A nanobody against the helical face of an MpsC domain

An aspartate sat among the alanines, valine and leucine of the target's helical binding site, a negative charge on a largely nonpolar surface. The target was a Na+-translocating membrane potential-generating system MpsC domain-containing protein, or possibly one domain of it, and the binder was a 115-residue nanobody. All structures and binding outcomes here were computed, and none was measured.

The target sequence was: MAEPQADAQLVSVTSVIANLVVRVTRDATGRGPTQARAYLNGDLVTVVMQDTLTKGEHTLVDFDRKELVLGTRRAFQEAMGPALIAGVEEATGRTVVAFLSSNSVDPDYSVESFILAPQKAALLV

The starting nanobody was: QVQLVESGGALVQPGGSLRLSCAASGFTVNAYFIRWYRQAPGKEREWVAGMFSILGSTSYEDSVKGRFTISRDDARNTVYLQMNSLKPEDTAVYYCNVIKFRSYWGQGTQVTVSS

A model of the two together, with the target as the first chain:
């Protein structure tokens, strides 16, 4: 049988981060994504969200004004930055040195990426 | 105007207790994060305790777990850090930090644990 404690700790960290990003996004924009998944690999934390656009944003995309939607999304991500960084730092116990955001409106995806300060490598590597 | 003011720092003997307060004005303490940091002389500021208000969760640095408790009083718009079983290594200036769309810091309160 696999040891459940190590798997539970990994799932808990990425689940905490995904939940944080979803909850802050919903609070800031009025709508959260329908799907979100967090990844932690080395010094990189990534949260991929699907179906993030609000009803108003969908109207603007349908009216061929997607550049306004992309600009507004970047502004929301800047405003959410302090909370998201703090939450990722607490969940990982590591320092975030950069916060990066990317958006697509068609397909509807948003990616929040956090670069963590490097951890000391083992001497044998 | 947003302001955080820490209070309650004192000189105390090892094994003693203190309660720090962080009073907020110009916003509610029910932000996304409420945190306590400390900075000992010649050291970097370190995270001590946090509360993620939206999730209703708390977290603590390993050396203070079981001894320190973060809490809040929404009616007084104040955050607390209850510190029990204090040790000399807990000597530091303690800072309150509150985060929503901006990060706000108080000016700090001195805690000294000495015989």
């Amino acid at each position: 049988m696999a040891e459940p404690q190590a798997d539970a700790q990994l799932v808990s960290v990425t689940s905490v981060i995904a939940n944080l990003v979803v909850r802050v996004t919903r609070d800031a924009t009025g709508r959260g994504p329908t799907q979100a998944r967090a990844y932690l690999n080395g010094d990189l934390v990534t949260v991929v969200m699907q179906d993030t656009l609000t009803k108003g944003e969908h109207t603007l995309v349908d009216f061929d004004r997607k550049e306004l939607v992309l600009g507004t999304r970047r502004a929301f991500q800047e405003a959410m930055g302090p909370a998201l960084i703090a939450g990722v730092e607490e969940a990982t116990g590591r320092t975030v040195v950069a916060f990066l955001s990317s958006n697509s409106v068609d397909p509807d995806y948003s990616v929040e990426s956090f670069i963590l300060a490097p951890q000391k490598a083992a001497l044998l590597v | 105007q947003v302001q955080l003011v820490e209070s309650g720092g004192a000189l105390v003997q090892p094994g003693g207790s203190l309660r720090l307060s962080c009073a907020a004005s110009g916003f509610t303490v029910n932000a996304y994060f409420i945190r306590w940091y400390r900075q000992a002389p010649g050291k970097e500021r370190e995270w001590v305790a946090g509360m993620f208000s939206i999730l209703g969760s708390t977290s603590y640095e390993d050396s203070v777990k079981g001894r320190f408790t973060i809490s809040r009083d929404d009616a007084r718009n104040t955050v607390y850090l209850q510190m029990n079983s204090l040790k000399p290594e807990d000597t530091a200036v303690y800072y309150c930090n509150v985060i929503k769309f901006r990060s706000y810091w108080g000016q700090g309160t001195q805690v000294t644990v000495s015989s």

Residues are numbered sequentially along each chain, without an antibody scheme. Each trial mutated the running best, initially the starting nanobody, and was compared with it.

Trial 1 changed Ser59 to Asp in CDR2, where the serine grazed target Glu90. With this mutation, the binder was predicted to bind less avidly. No reliable pose emerged, and repulsion between the two carboxylates was a plausible cause.

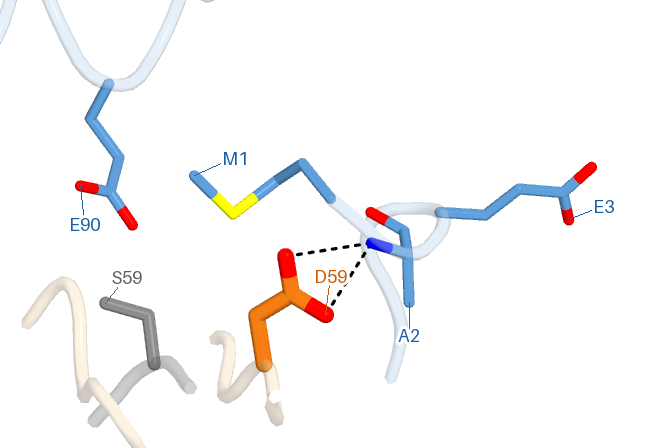
Ser59 to Asp near target Glu90 and Met1 to Glu3, with the old side chain gray, the new one orange and target residues blue. Throughout, dashed lines are the polar contacts of just the one model drawn; only those that persist from model to model count as bonds in the text.

Trial 2 combined Ile54 to Ser in CDR2 with Phe101 to Tyr in CDR3. The isoleucine had rested on target Arg23, and the phenylalanine on Ala28 and Ala79. Introducing the pair lowered the predicted affinity and left the pose uncertain. Both mutations added polarity at nonpolar contacts, so either might have been responsible.

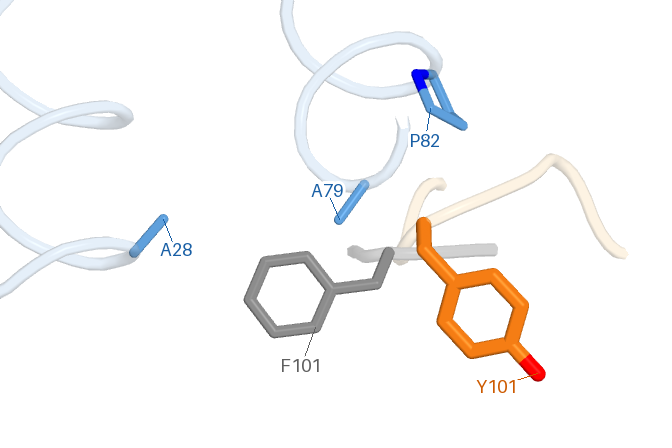
Phe101 to Tyr, laid onto the earlier pose, with target Ala28, Ala79 and Pro82.

Trial 3 changed Arg35 to Gly, at a CDR1 position lightly touching target Ala86. This variant's computed binding was weaker than that of the running best, with no dependable pose. Glycine may have loosened the strand, and it removed a positive charge near target Glu90.

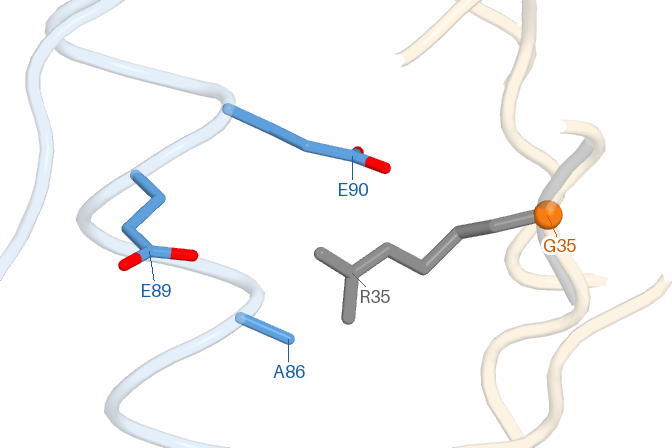
Arg35 to Gly, laid onto the earlier pose, with target Ala86, Glu89 and Glu90.

Trial 4 paired Ser53 to Val in CDR2 with Lys100 to Arg in CDR3. The serine had no stable contact, while the lysine brushed target Asp27, Ala79, Pro82 and Ala83. With both mutations, the binder was expected to bind much as before. Binder Phe101 gained target Met80, but Val53 made no lasting contact and Arg100 stayed peripheral, which probably explained the indifference. The pair was not kept.

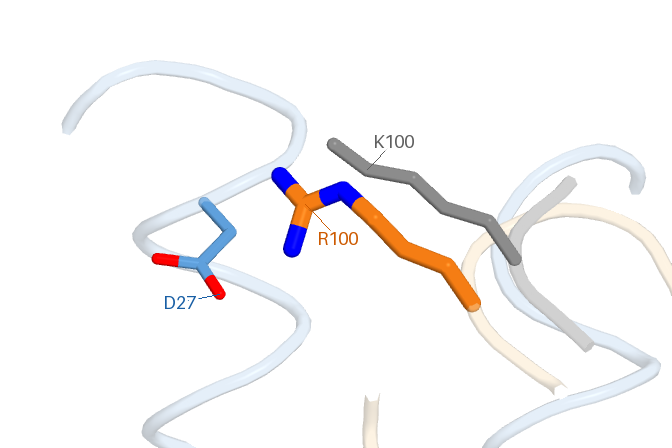
Lys100 to Arg beside target Asp27.

Trial 5 changed Phe101 to Trp, where the ring lay against target Ala28 and Ala79. Introducing tryptophan raised the predicted affinity, and the variant became the running best. The indole kept both contacts and added Val24, Asp27 and Met80. The small alanines apparently left room for a broader ring spanning both helices.

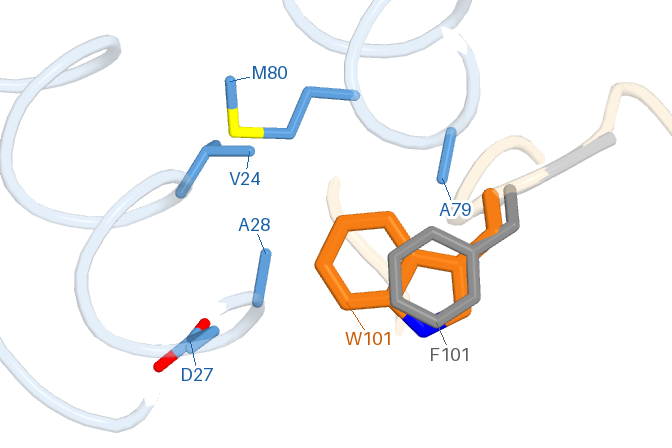
Phe101 to Trp among target Val24, Asp27, Ala28, Ala79 and Met80.

Trial 6 changed Ser103 to Asp, at a CDR3 position without a persistent target contact. Modelled binding was far weaker than that of the running best, and the binder could not be placed with confidence. The contacts did not explain this, although the added charge might have disturbed the loop.

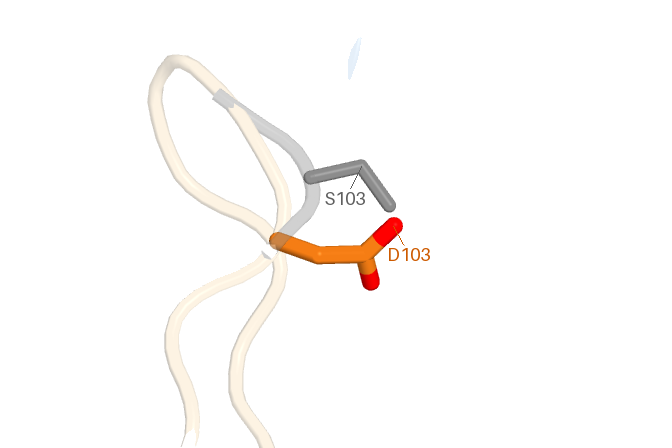
Ser103 to Asp, with no target residue close enough to draw.

Trial 7 changed Ile54 to Leu, where the isoleucine leaned on target Arg23. With leucine, the binder was predicted to bind about as before. Leu54 only skimmed Arg23 and Val24, while binder Arg35 gained a hydrogen bond to the backbone of target Ala86. The two isomers seemed to serve equally, and isoleucine stayed.

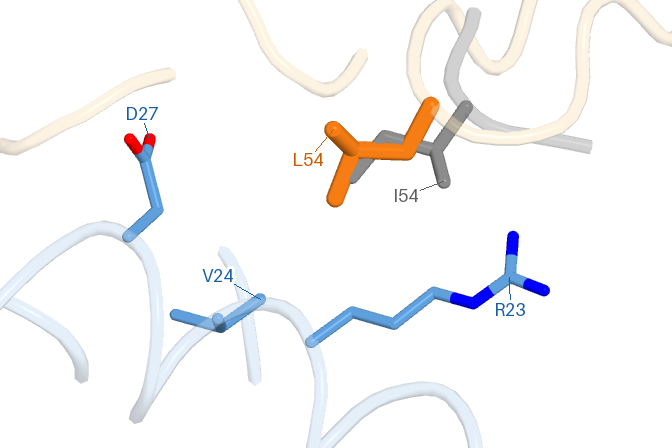
Ile54 to Leu near target Arg23, Val24 and Asp27.

Trial 8 changed Ser53 to Thr, at a position lacking any stable target contact. Introducing threonine raised the computed affinity, and it was carried forward. Thr53 made no steady contact either, so the interface offered no explanation. A branched side chain that retained the hydroxyl may have steadied CDR2.

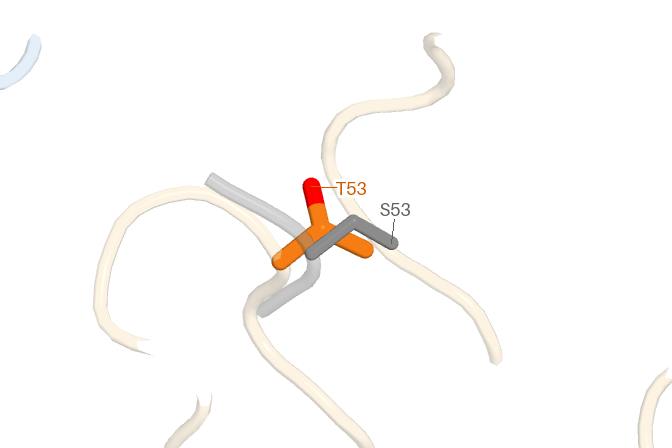
Ser53 to Thr, with no target residue within drawing range.

Trial 9 combined Phe33 to Ser in CDR1 with Phe52 to Trp in CDR2. The first ring had covered target Ala86 and Gly87, and the second Leu20. Predicted binding was far weaker than that of the running best. The pose shifted: Ser33 hydrogen-bonded to target Glu90, Trp52 lay against it, and binder Trp101 lost target Asp27. New contacts, including a salt bridge from binder Lys100 to Asp27, apparently could not replace the lost packing, though neither mutation could be singled out.

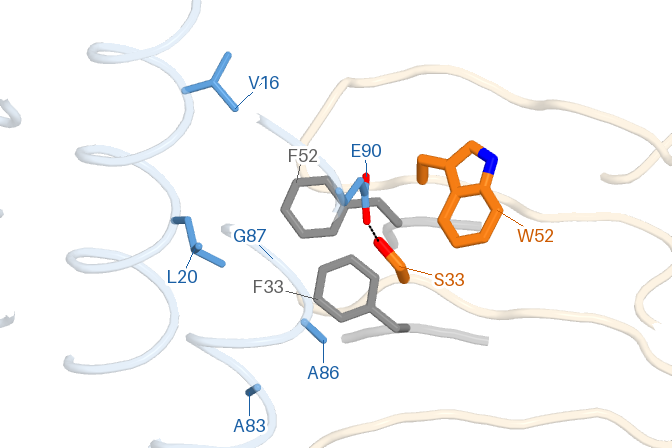
Phe52 to Trp and Phe33 to Ser, with target Val16, Leu20, Ala83, Ala86, Gly87 and Glu90.

Trial 10 paired Ile34 to Asn in CDR1 with Ser57 to Thr in CDR2, where neither residue touched the target consistently. With these mutations, the binder was expected to bind more avidly, and both entered the running best. Neither new residue made a steady contact, but binder Arg35 gained a hydrogen bond to the backbone of target Ala86. The benefit was probably indirect and could not be assigned to either mutation.

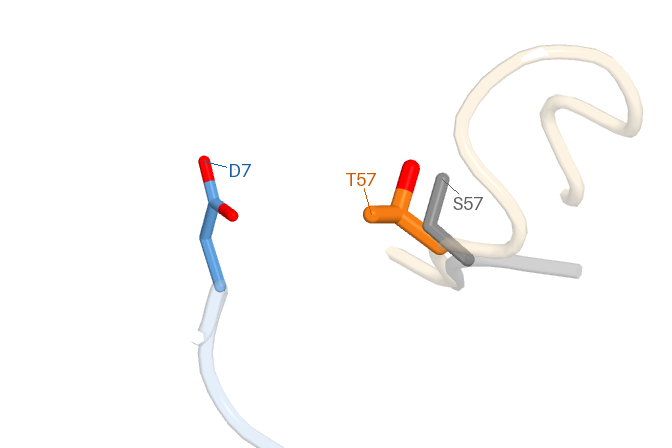
Ser57 to Thr near target Asp7, with the old binder laid onto the new pose.

Trial 11 changed Trp101 to Phe, where the indole spanned target Val24, Asp27, Ala28, Ala79 and Met80. Restoring phenylalanine sharply lowered the predicted affinity. The smaller ring lost Val24, and binder Arg35 lost its bond to Ala86. Binder Phe52 and Ile54 gained target Val16 and Asn19 respectively, but this seemed poor compensation for a less completely filled site.

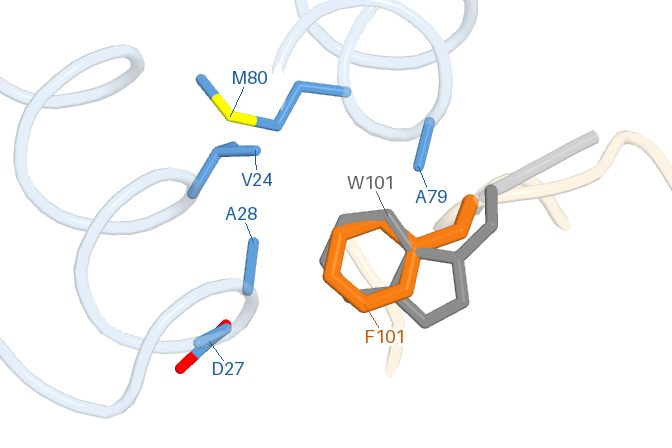
Trp101 to Phe among target Val24, Asp27, Ala28, Ala79 and Met80.

Trial 12 changed Trp101 to Thr, starting from the same contacts across both helices. This variant's computed binding was far weaker than that of the running best, and no trustworthy pose was found. Threonine was presumably too small and polar to cover the patch.

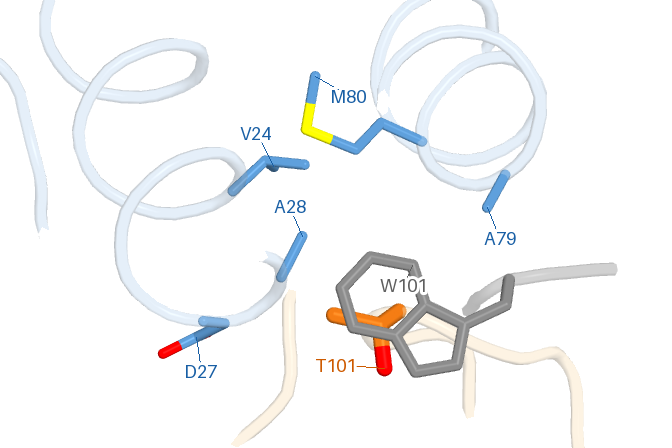
Trp101 to Thr, with target Val24, Asp27, Ala28, Ala79 and Met80.

Trial 13 combined Phe33 to Gln with Ser59 to Trp. The phenylalanine had covered target Ala86 and Gly87, and the serine had grazed Glu90. With the pair, the binder was predicted to bind much less avidly. Gln33 hydrogen-bonded to the backbone of Ala83 and touched Ala86 and Glu90, while Trp59 also met Glu90. Binder Phe52 gained target Gly87, and Ile54 lost target Leu20. Either the missing phenyl ring or the added bulk could have been costly.

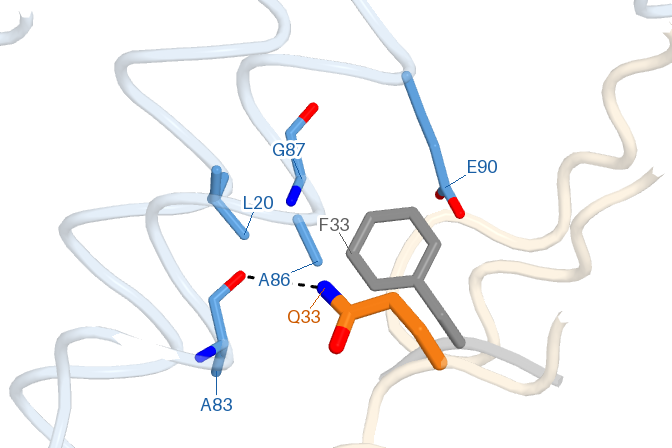
Phe33 to Gln, with target Leu20, Ala83, Ala86, Gly87 and Glu90.

Trial 14 changed Phe33 to Trp alone, again over target Ala86 and Gly87. Introducing tryptophan here lowered the modelled affinity. Trp33 kept both contacts, reached Glu90 and hydrogen-bonded to the backbone of Ala83. Binder Ser59 gained a hydrogen bond to Glu90, but Arg35 lost its salt bridge to that residue, suggesting that the larger ring crowded the charge pair.

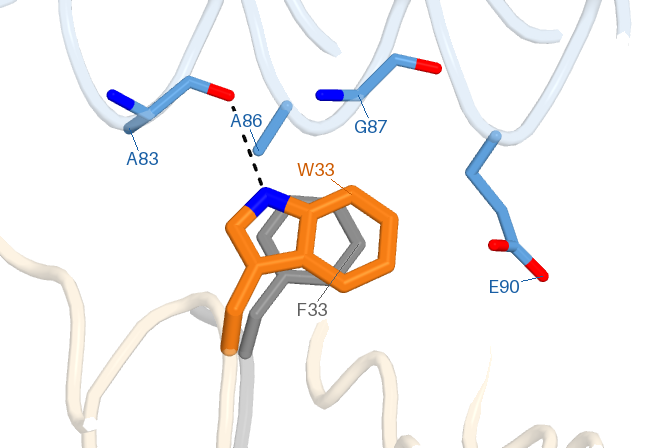
Phe33 to Trp against target Ala83, Ala86, Gly87 and Glu90.

Trial 15 changed Tyr32 to His in CDR1. The tyrosine lay against target Val24, Asp27 and Ala83 and hydrogen-bonded to Asp27. Predicted binding was far weaker than that of the running best. His32 retained the hydrogen bond and Ala83, and binder Ser59 bonded to target Glu90, but the packing against Val24 and Asp27 disappeared. Hydrogen bonding alone seemed insufficient here.

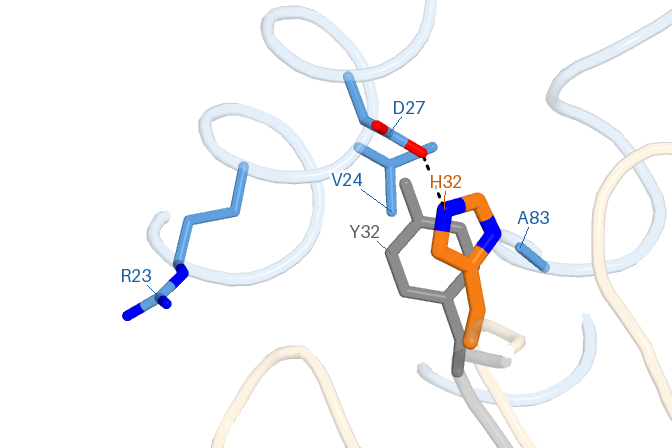
Tyr32 to His, with target Arg23, Val24, Asp27 and Ala83.

Trial 16 paired Thr58 to Val in CDR2 with Ser103 to Thr. The threonine had rested on target Pro4, and the serine had brushed Pro82. With both mutations, the binder was expected to bind about as before, and they were not kept. Val58 lost Pro4 and Thr103 still brushed Pro82, suggesting that these marginal contacts mattered little.

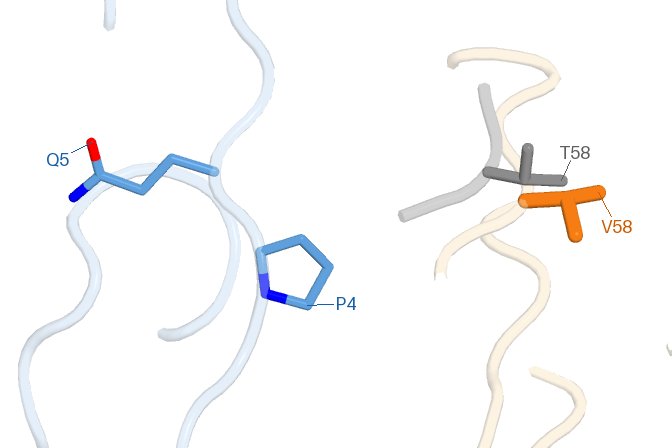
Thr58 to Val near target Pro4 and Gln5.

Trial 17 changed Tyr32 to Trp, where the tyrosine covered target Val24, Asp27 and Ala83 and hydrogen-bonded to Asp27. Introducing tryptophan greatly lowered the computed affinity. Trp32 kept the packing and added Arg23, and binder Phe33, Arg35 and Ser59 also gained contacts, but the hydrogen bond to Asp27 vanished. Together with the histidine result, this suggested that the position needed both packing and that bond.

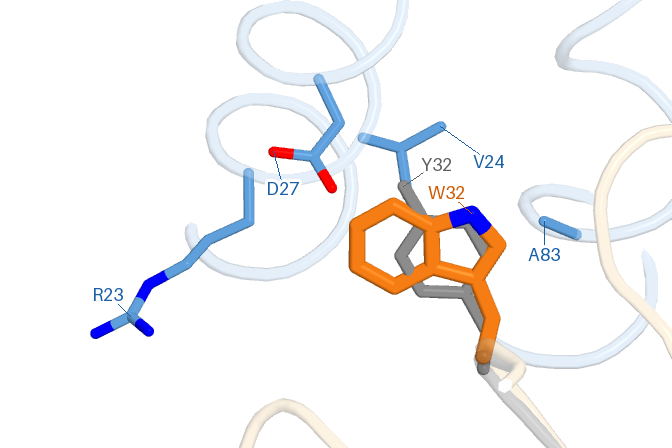
Tyr32 to Trp, with target Arg23, Val24, Asp27 and Ala83.

Trial 18 combined Phe52 to Ser with Ile54 to Leu. The phenylalanine had rested on target Leu20, and the isoleucine on Leu20 and Arg23. Predicted binding was stronger than that of the running best, and both mutations were kept. Ser52 merely grazed Glu90, while Leu54 covered Leu20, Arg23 and Val24. Binder Leu55 moved from target Val16 to Glu90, and Arg35 lost its bond to Ala86. Leu54 alone had been neutral in an earlier background, so removing the ring may have let it settle, although Ser52 was never tested separately.

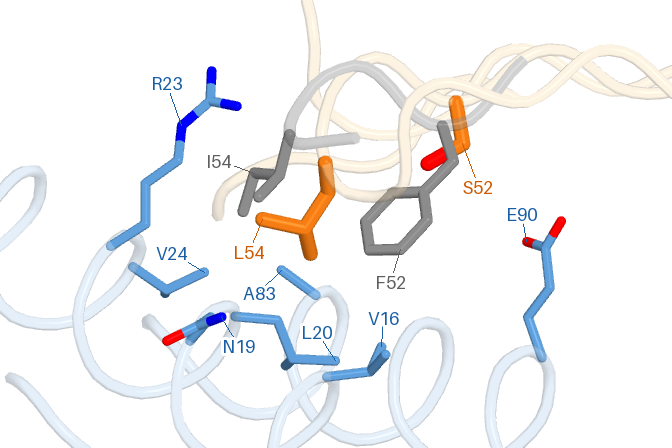
Ile54 to Leu and Phe52 to Ser, with target residues including Leu20, Arg23, Val24 and Glu90.

That variant was the overall best, with a confidently modelled interface and far stronger predicted binding than the start. It carried Ile34 to Asn, Phe52 to Ser, Ser53 to Thr, Ile54 to Leu, Ser57 to Thr and Phe101 to Trp.

Its sequence was: QVQLVESGGALVQPGGSLRLSCAASGFTVNAYFNRWYRQAPGKEREWVAGMSTLLGTTSYEDSVKGRFTISRDDARNTVYLQMNSLKPEDTAVYYCNVIKWRSYWGQGTQVTVSS

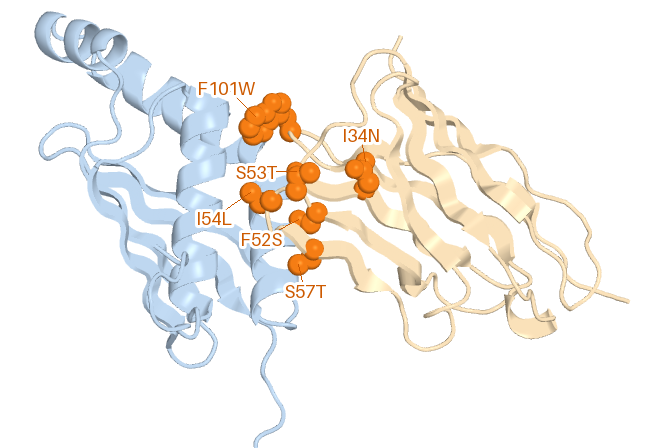
The final complex, with the target pale blue, the binder pale orange and side chains that differ from the start as orange spheres.

The predictions favored three aromatic residues on the binder, each matched to its patch. Position 101 called for tryptophan over target Val24, Asp27, Ala28 and Met80. Position 32 called for tyrosine, which both covered Val24 and Ala83 and hydrogen-bonded to Asp27. Position 33 did best with phenylalanine over Ala86 and Gly87, beside the salt bridge from binder Arg35 to target Glu90.

Around this core, the models favored a small Ser52 together with an aliphatic Leu54 against target Leu20, Arg23 and Val24, and a Thr53 whose backbone hydrogen-bonded to Arg23 in the final pose. Binder Leu55 on Glu90 and Ile99 on Pro82 completed the interface, though neither was varied. The predictions argued against aspartate at binder positions 59 and 103, glycine at 35, smaller side chains at 101, and tryptophan at 32 or 33, where extra contacts came at the expense of an existing polar interaction.